Client: The target is a DinB-like domain-containing protein from Bacteroidota.

Target sequence: MLQPVYQQLDTISDLLSEFDAKAPSVSEASVGWHLEHLLLVNGRVAEALIQSNPADYQWTFNLKKSIVLFIKRIPRGKAKAPKTARPEGNQSPEDLRNRIPGLKEKLAGLTKLHPNANFQHPFFGMLNLKTTIRFLFVHNQHHLKIVQDILAQKP

Starting binder: QQLTLDELTLFFYDLLKKNSGLPPSAGLTPDQAEIARDLAIEFAAQGRTAEEAEYLIRKYFDDDDDQ

The predicted pose of the binder on its target:
């Protein structure tokens, strides 16, 4: 379950060499913004799962959640990142790359959590461990596709 | 007149596949099967018709929220 997410983190590490690349027709944000956003989200979501109380988990119906996880795609421009998930923009590419081994270790620790470890998503509601990991993969894929499209436009 | 749970699950699978642009040859993953069945259970529990489900799913894919 986590192996695809680990591979996405390795891809992020490789793409940090393109940190400054931009293509406004694709996204108003640079490659570096998207990559830092991903590292921030993966870290904060992992921490939320670790700190959660499994007894709090209640499955709730959410049509948007079901559709996104079924098709494994988030529509572009559908939602803006919450302020807490927005990069501050003050870290170098090498600072970000150096954070990745620790983030991979934190994500590896998720395999030890109770299945009802939970994360409160602002749009999808309360997600358990398995569903949160599915979300991370889909969210990473979404921004990595945007990054690849930015790079495809590079002169 | 009411669909069985299995028939409703297949209905959601087909509906999501048609509206999402997934290749017709794409297999159903275990995760997708679970999601389709959860949708079927919940829509039945809410008393929603297949027509309402189709409307809501099409609206999601047709809705231009890219503001």
């Amino acid at each position: 379950m986590l192996q695809p997410v680990y591979q996405q983190l390795d891809t992020i590490s490789d793409l940090l060499s393109e940190f400054d690349a931009k293509a406004p027709s694709v996204s108003e944000a640079s490659v570096g913004w998207h990559l830092e956003h991903l590292l921030l989200v993966n870290g904060r979501v992992a921490e939320a799962l670790i700190q959660s109380n499994p007894a709090d988990y209640q499955w709730t119906f959410n049509l948007k959640k079901s559709i996104v996880l079924f098709i494994k795609r988030i529509p572009r421009g559908k939602a803006k990142a919450p302020k807490t998930a927005r990069p501050e923009g003050n870290q170098s590419p090498e600072d970000l790359r150096n954070r990745i081994p620790g983030l991979k270790e934190k994500l590896a620790g998720l395999t030890k959590l109770h299945p009802n470890a939970n994360f409160q998503h602002p749009f999808f509601g309360m997600l358990n461990l398995k569903t949160t990991i599915r979300f991370l993969f889909v969210h990473n894929q979404h921004h990595l596709k945007i990054v690849q499209d930015i790079l495809a436009q590079k002169p | 007149q009411q669909l069985t749970l299995d028939e409703l699950t297949l209905f959601f699978y087909d509906l999501l596949k048609k509206n999402s642009g997934l290749p017709p040859s794409a297999g159903l993953t275990p995760d997708q099967a679970e999601i389709a069945r959860d949708l079927a259970i919940e829509f039945a529990a809410q008393g929603r018709t297949a027509e309402e489900a189709e409307y809501l799913i099409r609206k999601y894919f047709d809705d231009d929220d890219d503001q």

Consultant: All structures and binding outcomes here are computational estimates, and none has been measured.

Client: What happens in the first trial, L16M/Q32R?

Consultant: The pair is predicted to impair binding severely, so the start remains the working design. Binder L16, in helix 1, and Q32, in helix 2, both rest against target F70, and Q32 hydrogen-bonds to its backbone. The variant has no reliable placement, and neither change can be singled out.

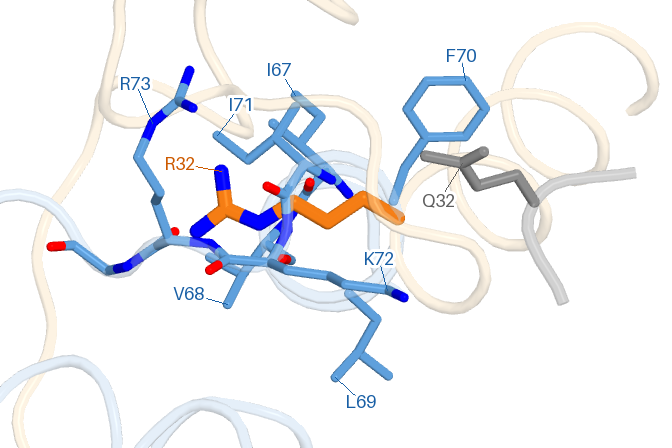
Q32R overlaid on the earlier pose near target F70 and K72, with the old side chain gray, the new orange and target residues blue. Throughout, dashed lines are the polar contacts of just the one model drawn; the text goes by what most predictions agree on, which may be fewer bonds.

Client: And L22I/Y60G?

Consultant: These are predicted to boost binding, and both enter the working design. Binder loop residue 22 grazes target F70 either way. In helix 3, Y60 lay against target K64 and I67, whereas G60 makes a backbone hydrogen bond to K64. Shedding the ring may let the helix settle closer, though binder Y13 and S20 lose contacts and neither change is isolated.

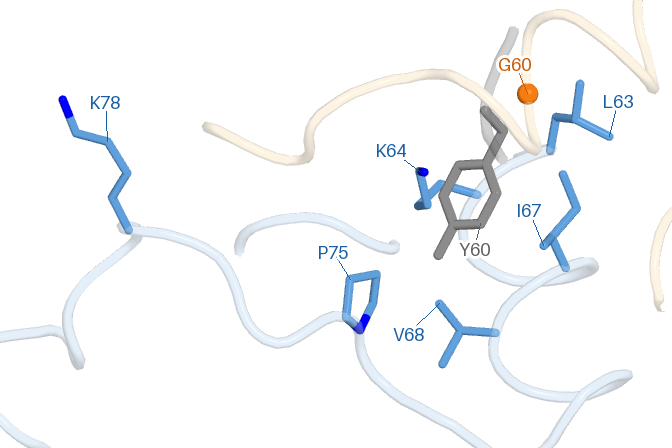
Y60G with target L63, K64 and I67.

Client: What about Q32R alone?

Consultant: Predicted binding is greatly diminished, and Q32 stays. Its hold on target F70 gives way to an uncertain pose, so no new contacts are available to explain the drop.

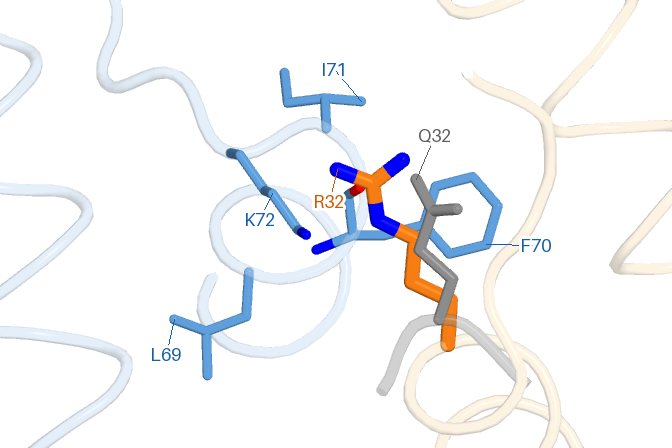
Q32R overlaid on the earlier pose near target F70 and K72.

Client: How does the binder's F61E fare?

Consultant: It is predicted to impair binding badly and is dropped. This helix 3 ring covers target I67 and I71. Glutamate yields no dependable pose, probably because a charge is costly to bury against two isoleucines.

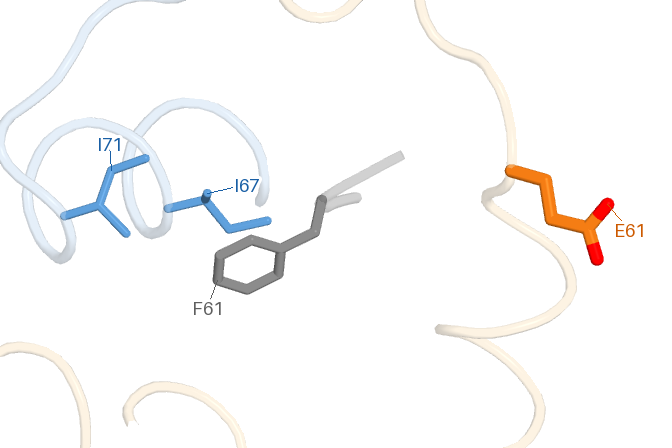
F61E overlaid on the earlier pose near target I67 and I71.

Client: And L39A?

Consultant: That is also predicted to diminish binding sharply, so leucine remains. From helix 2 it reaches the target's F61 and S66. With alanine the placement becomes unclear, suggesting that this spot needs a larger nonpolar side chain.

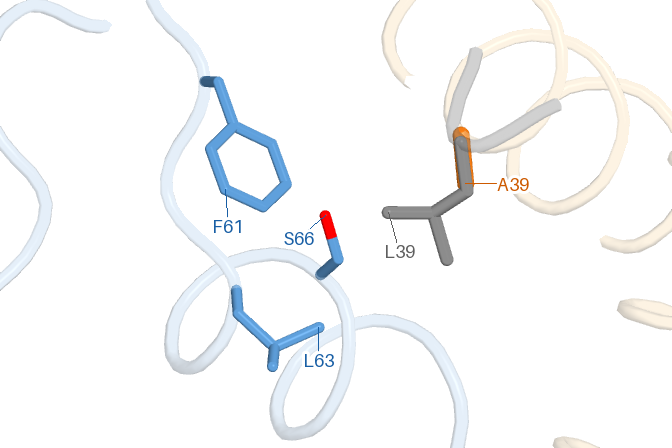
L39A overlaid on the earlier pose near target F61 and S66.

Client: What does G60A/F61W do?

Consultant: It is predicted to impair binding, and neither change is kept. Binder A60 touches target L63 in place of the hydrogen bond to K64. W61 keeps target I67 and I71 and adds P75, while binder S20 gains contacts too. The extra contacts don't explain the loss, which could come from either change.

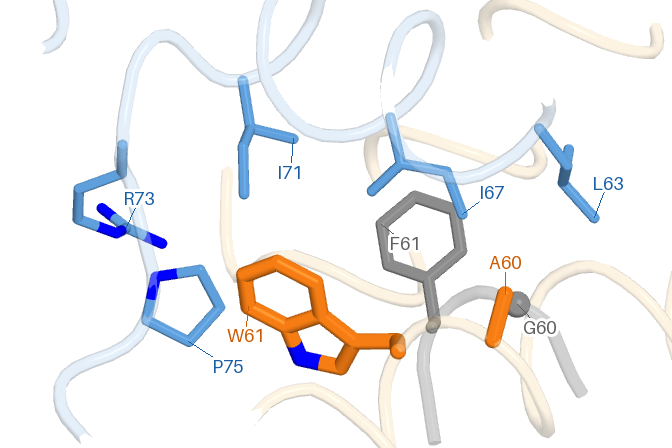
G60A/F61W with target L63, I67, I71 and P75.

Client: What about E42K?

Consultant: The reversal is predicted to diminish binding heavily and is rejected. Binder E42, in helix 2, lies along the target's W59 and F61, while lysine leaves the complex ill defined. The target has many lysines nearby, so added positive charge may be unwelcome.

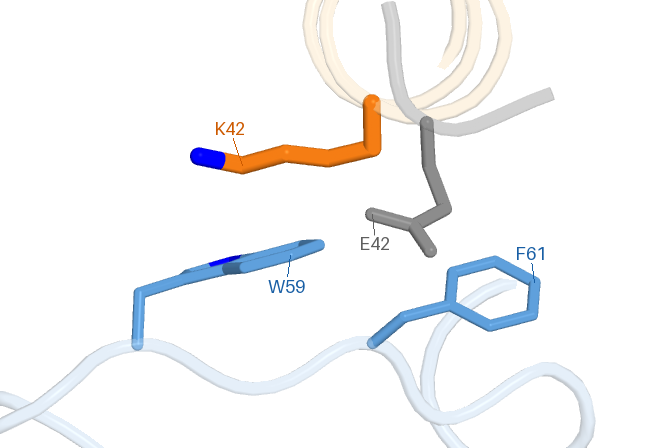
E42K overlaid on the earlier pose near target W59 and F61.

Client: And L16V?

Consultant: Valine is predicted to impair binding greatly, so L16 stays. The leucine's contact with target F70 is replaced by no trustworthy pose. Valine may be too short to reach the ring, and it suits helices less well.

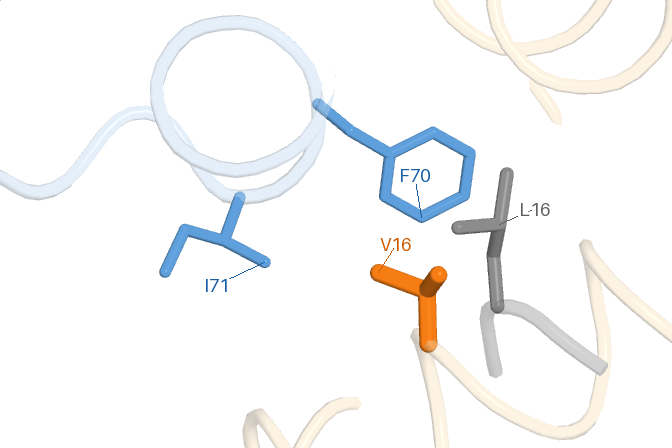
L16V with target F70 and I71.

Client: How about L56I?

Consultant: This one is predicted to improve binding and joins the working design. Either side chain, in helix 3, only brushes target L63, and binder G60 loses its hydrogen bond to target K64. The contacts don't account for the gain.

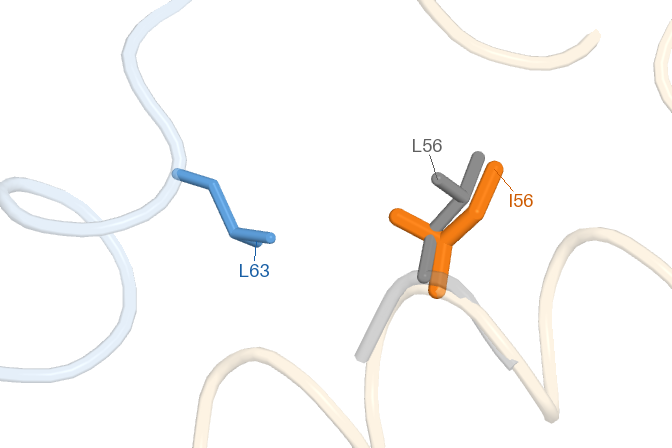
L56I beside target L63.

Client: What comes of D38N?

Consultant: Predicted binding is essentially unchanged, and D38 is retained. Both residues sit against target W59 from helix 2, and the G60 hydrogen bond returns. The negative charge here seems dispensable.

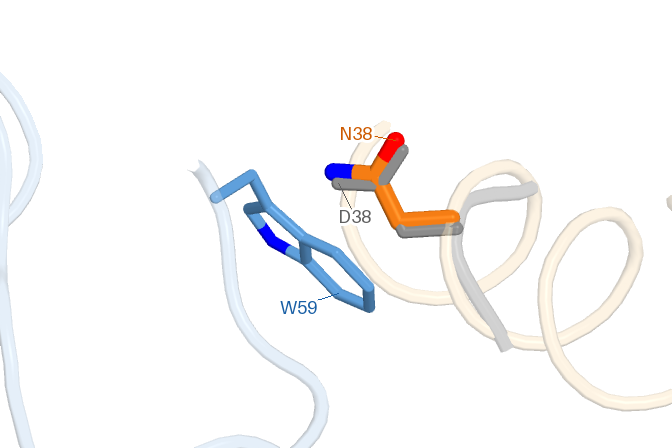
D38N beside target W59.

Client: And T29D/I35S?

Consultant: Together they are predicted to diminish binding steeply, and both are discarded. Binder loop residue 29 goes from skimming target K72 to forming a salt bridge with it. In helix 2, I35 spans target S66, L69 and F70, but serine keeps only F70 and hydrogen-bonds to R134. Other contacts shift too. Lost nonpolar cover plausibly outweighs the new polar links, though the pair isn't separated.

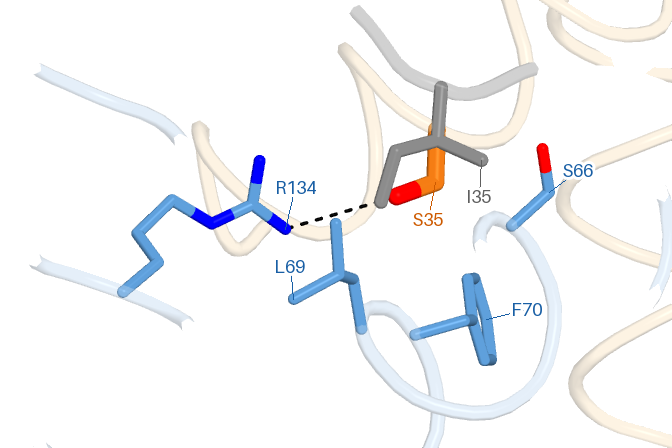
I35S with target S66, L69, F70 and R134.

Client: What does Q32R do on the present working design?

Consultant: Here it is predicted to boost binding, and it is carried forward. Arginine preserves glutamine's contact and backbone hydrogen bond with target F70, despite sitting near the positive K72. Binder Y13 regains F70 as L28 lets go. Only L56I separates this variant from the earlier one with Q32R alone, so the result may depend on background or reflect unsteady predictions.

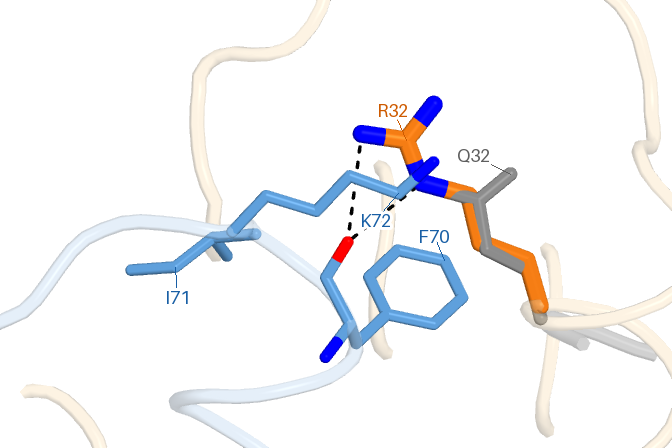
Q32R with target F70, I71 and K72.

Client: And K17M/D64N?

Consultant: They are predicted to improve binding, and the working design takes both. In helix 1, binder K17 hardly reached target F70, whereas M17 nestles against it. In helix 3, D64's salt bridge to target K78 is exchanged for N64's contacts with I67 and P75. Uncharged side chains may suit this greasy patch, but the credit can't be divided.

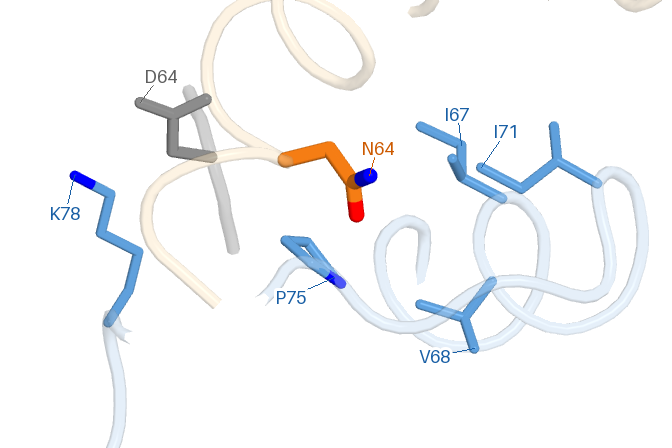
D64N with target I67, P75 and K78.

Client: What about L16M by itself?

Consultant: It is predicted to leave binding about level, so leucine stays. Methionine keeps target F70 and extends to S66 and I67 without evident benefit. Unlike valine, it is probably long enough to stand in for leucine.

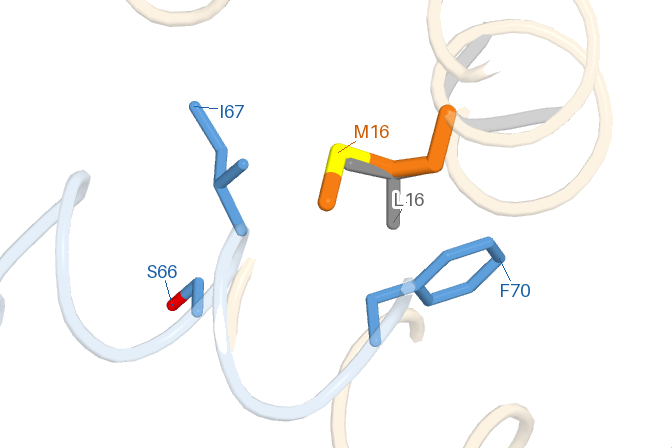
L16M with target S66, I67 and F70.

Client: And Q2N/L16M?

Consultant: Again predicted binding hardly moves, and neither is adopted. Binder residue 2, in a loop, has no lasting target contact in either form. M16 touches target I67 as well as F70, much as in the previous trial.

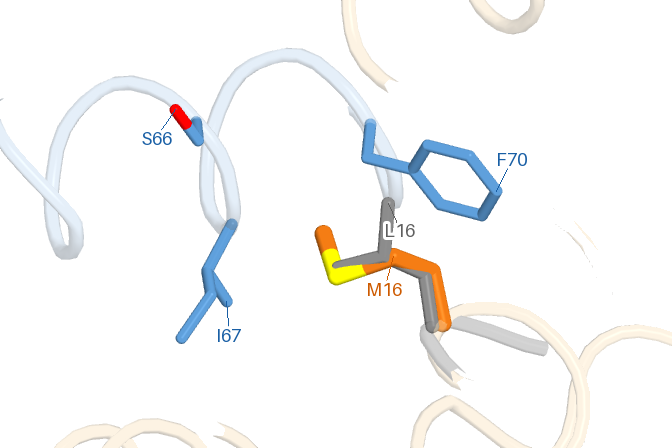
L16M with target S66, I67 and F70.

Client: How does A45K fare?

Consultant: No real effect on binding is predicted, and A45 remains. Neither side chain at this helix 2 position steadily engages the target, which may be why lysine is tolerated here but not at 42.

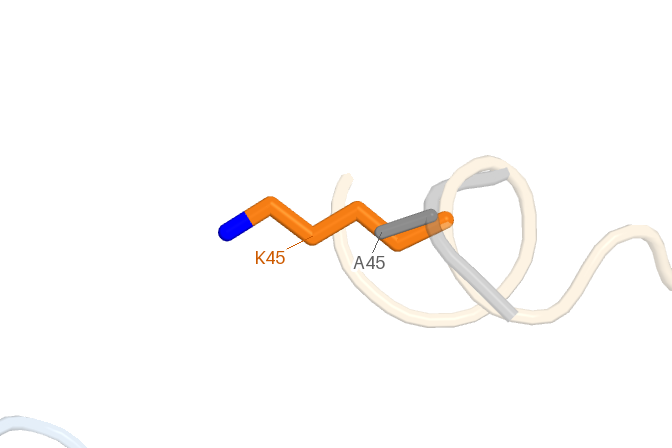
A45K, with no target residue close enough to draw.

Client: What about N64L?

Consultant: Leucine is predicted to impair binding drastically and is left out. Binder N64 fits against target I67 and P75, but the variant finds no convincing pose. Even beside nonpolar residues, this position may need a compact or polar side chain.

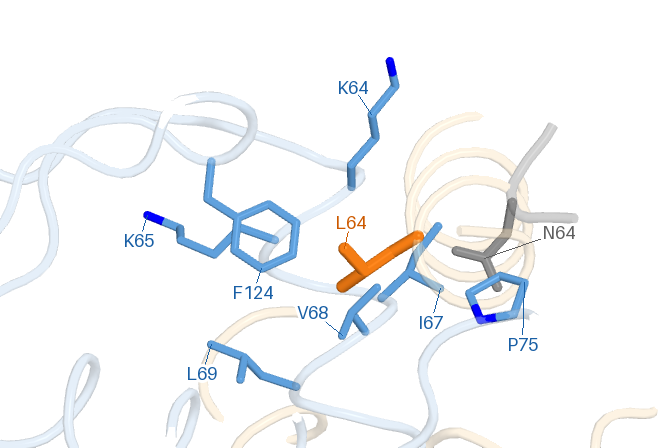
N64L overlaid on the earlier pose near target I67 and P75.

Client: And R32Y?

Consultant: It is predicted to diminish binding strongly, so R32 stays. Arginine touches target F70 and bonds to its backbone, while tyrosine leaves the pose unresolved. A rigid ring may be unable to copy what flexible glutamine and arginine can do.

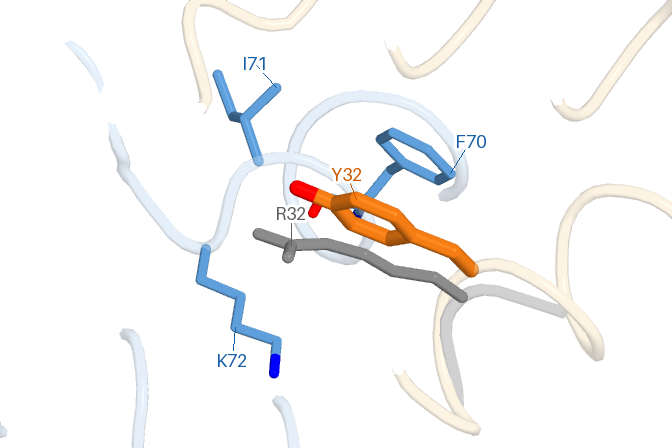
R32Y overlaid on the earlier pose near target F70 and K72.

Client: Which design is best overall?

Consultant: The one carrying K17M/L22I/Q32R/L56I/Y60G/D64N. It is predicted to bind far better than the start, with a confidently modelled interface.

Final binder: QQLTLDELTLFFYDLLMKNSGIPPSAGLTPDRAEIARDLAIEFAAQGRTAEEAEYIIRKGFDDNDDQ

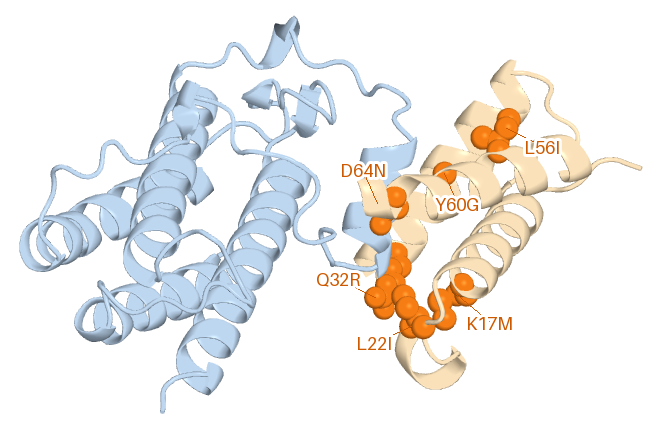
The final complex, with the target pale blue, the binder pale orange and side chains that differ from the start as orange spheres.

Client: So what does this target want from a binder?

Consultant: The predictions favor nonpolar cover around target F70, supplied by binder Y13, L16, M17, I22 and I35. Position 16 takes leucine or methionine. Position 32 suits a flexible hydrogen-bond donor to F70's backbone, with arginine favored in only one background.

Binder F61 and the compact, neutral N64 cover target I67, with I71 and P75 alongside. Binder L39 and F43 meet the target's F61, while D38 and E42 lie against W59. At the edge, binder D31 and E34 form salt bridges with target K72, K130 and R134, though neither was varied.

The predictions argue against shortening 16 or 39, putting glutamate at 61, lysine at 42, leucine at 64 or tyrosine at 32. They also disfavor, as pairs, T29D/I35S and G60A/F61W, where new contacts come with weaker predicted binding.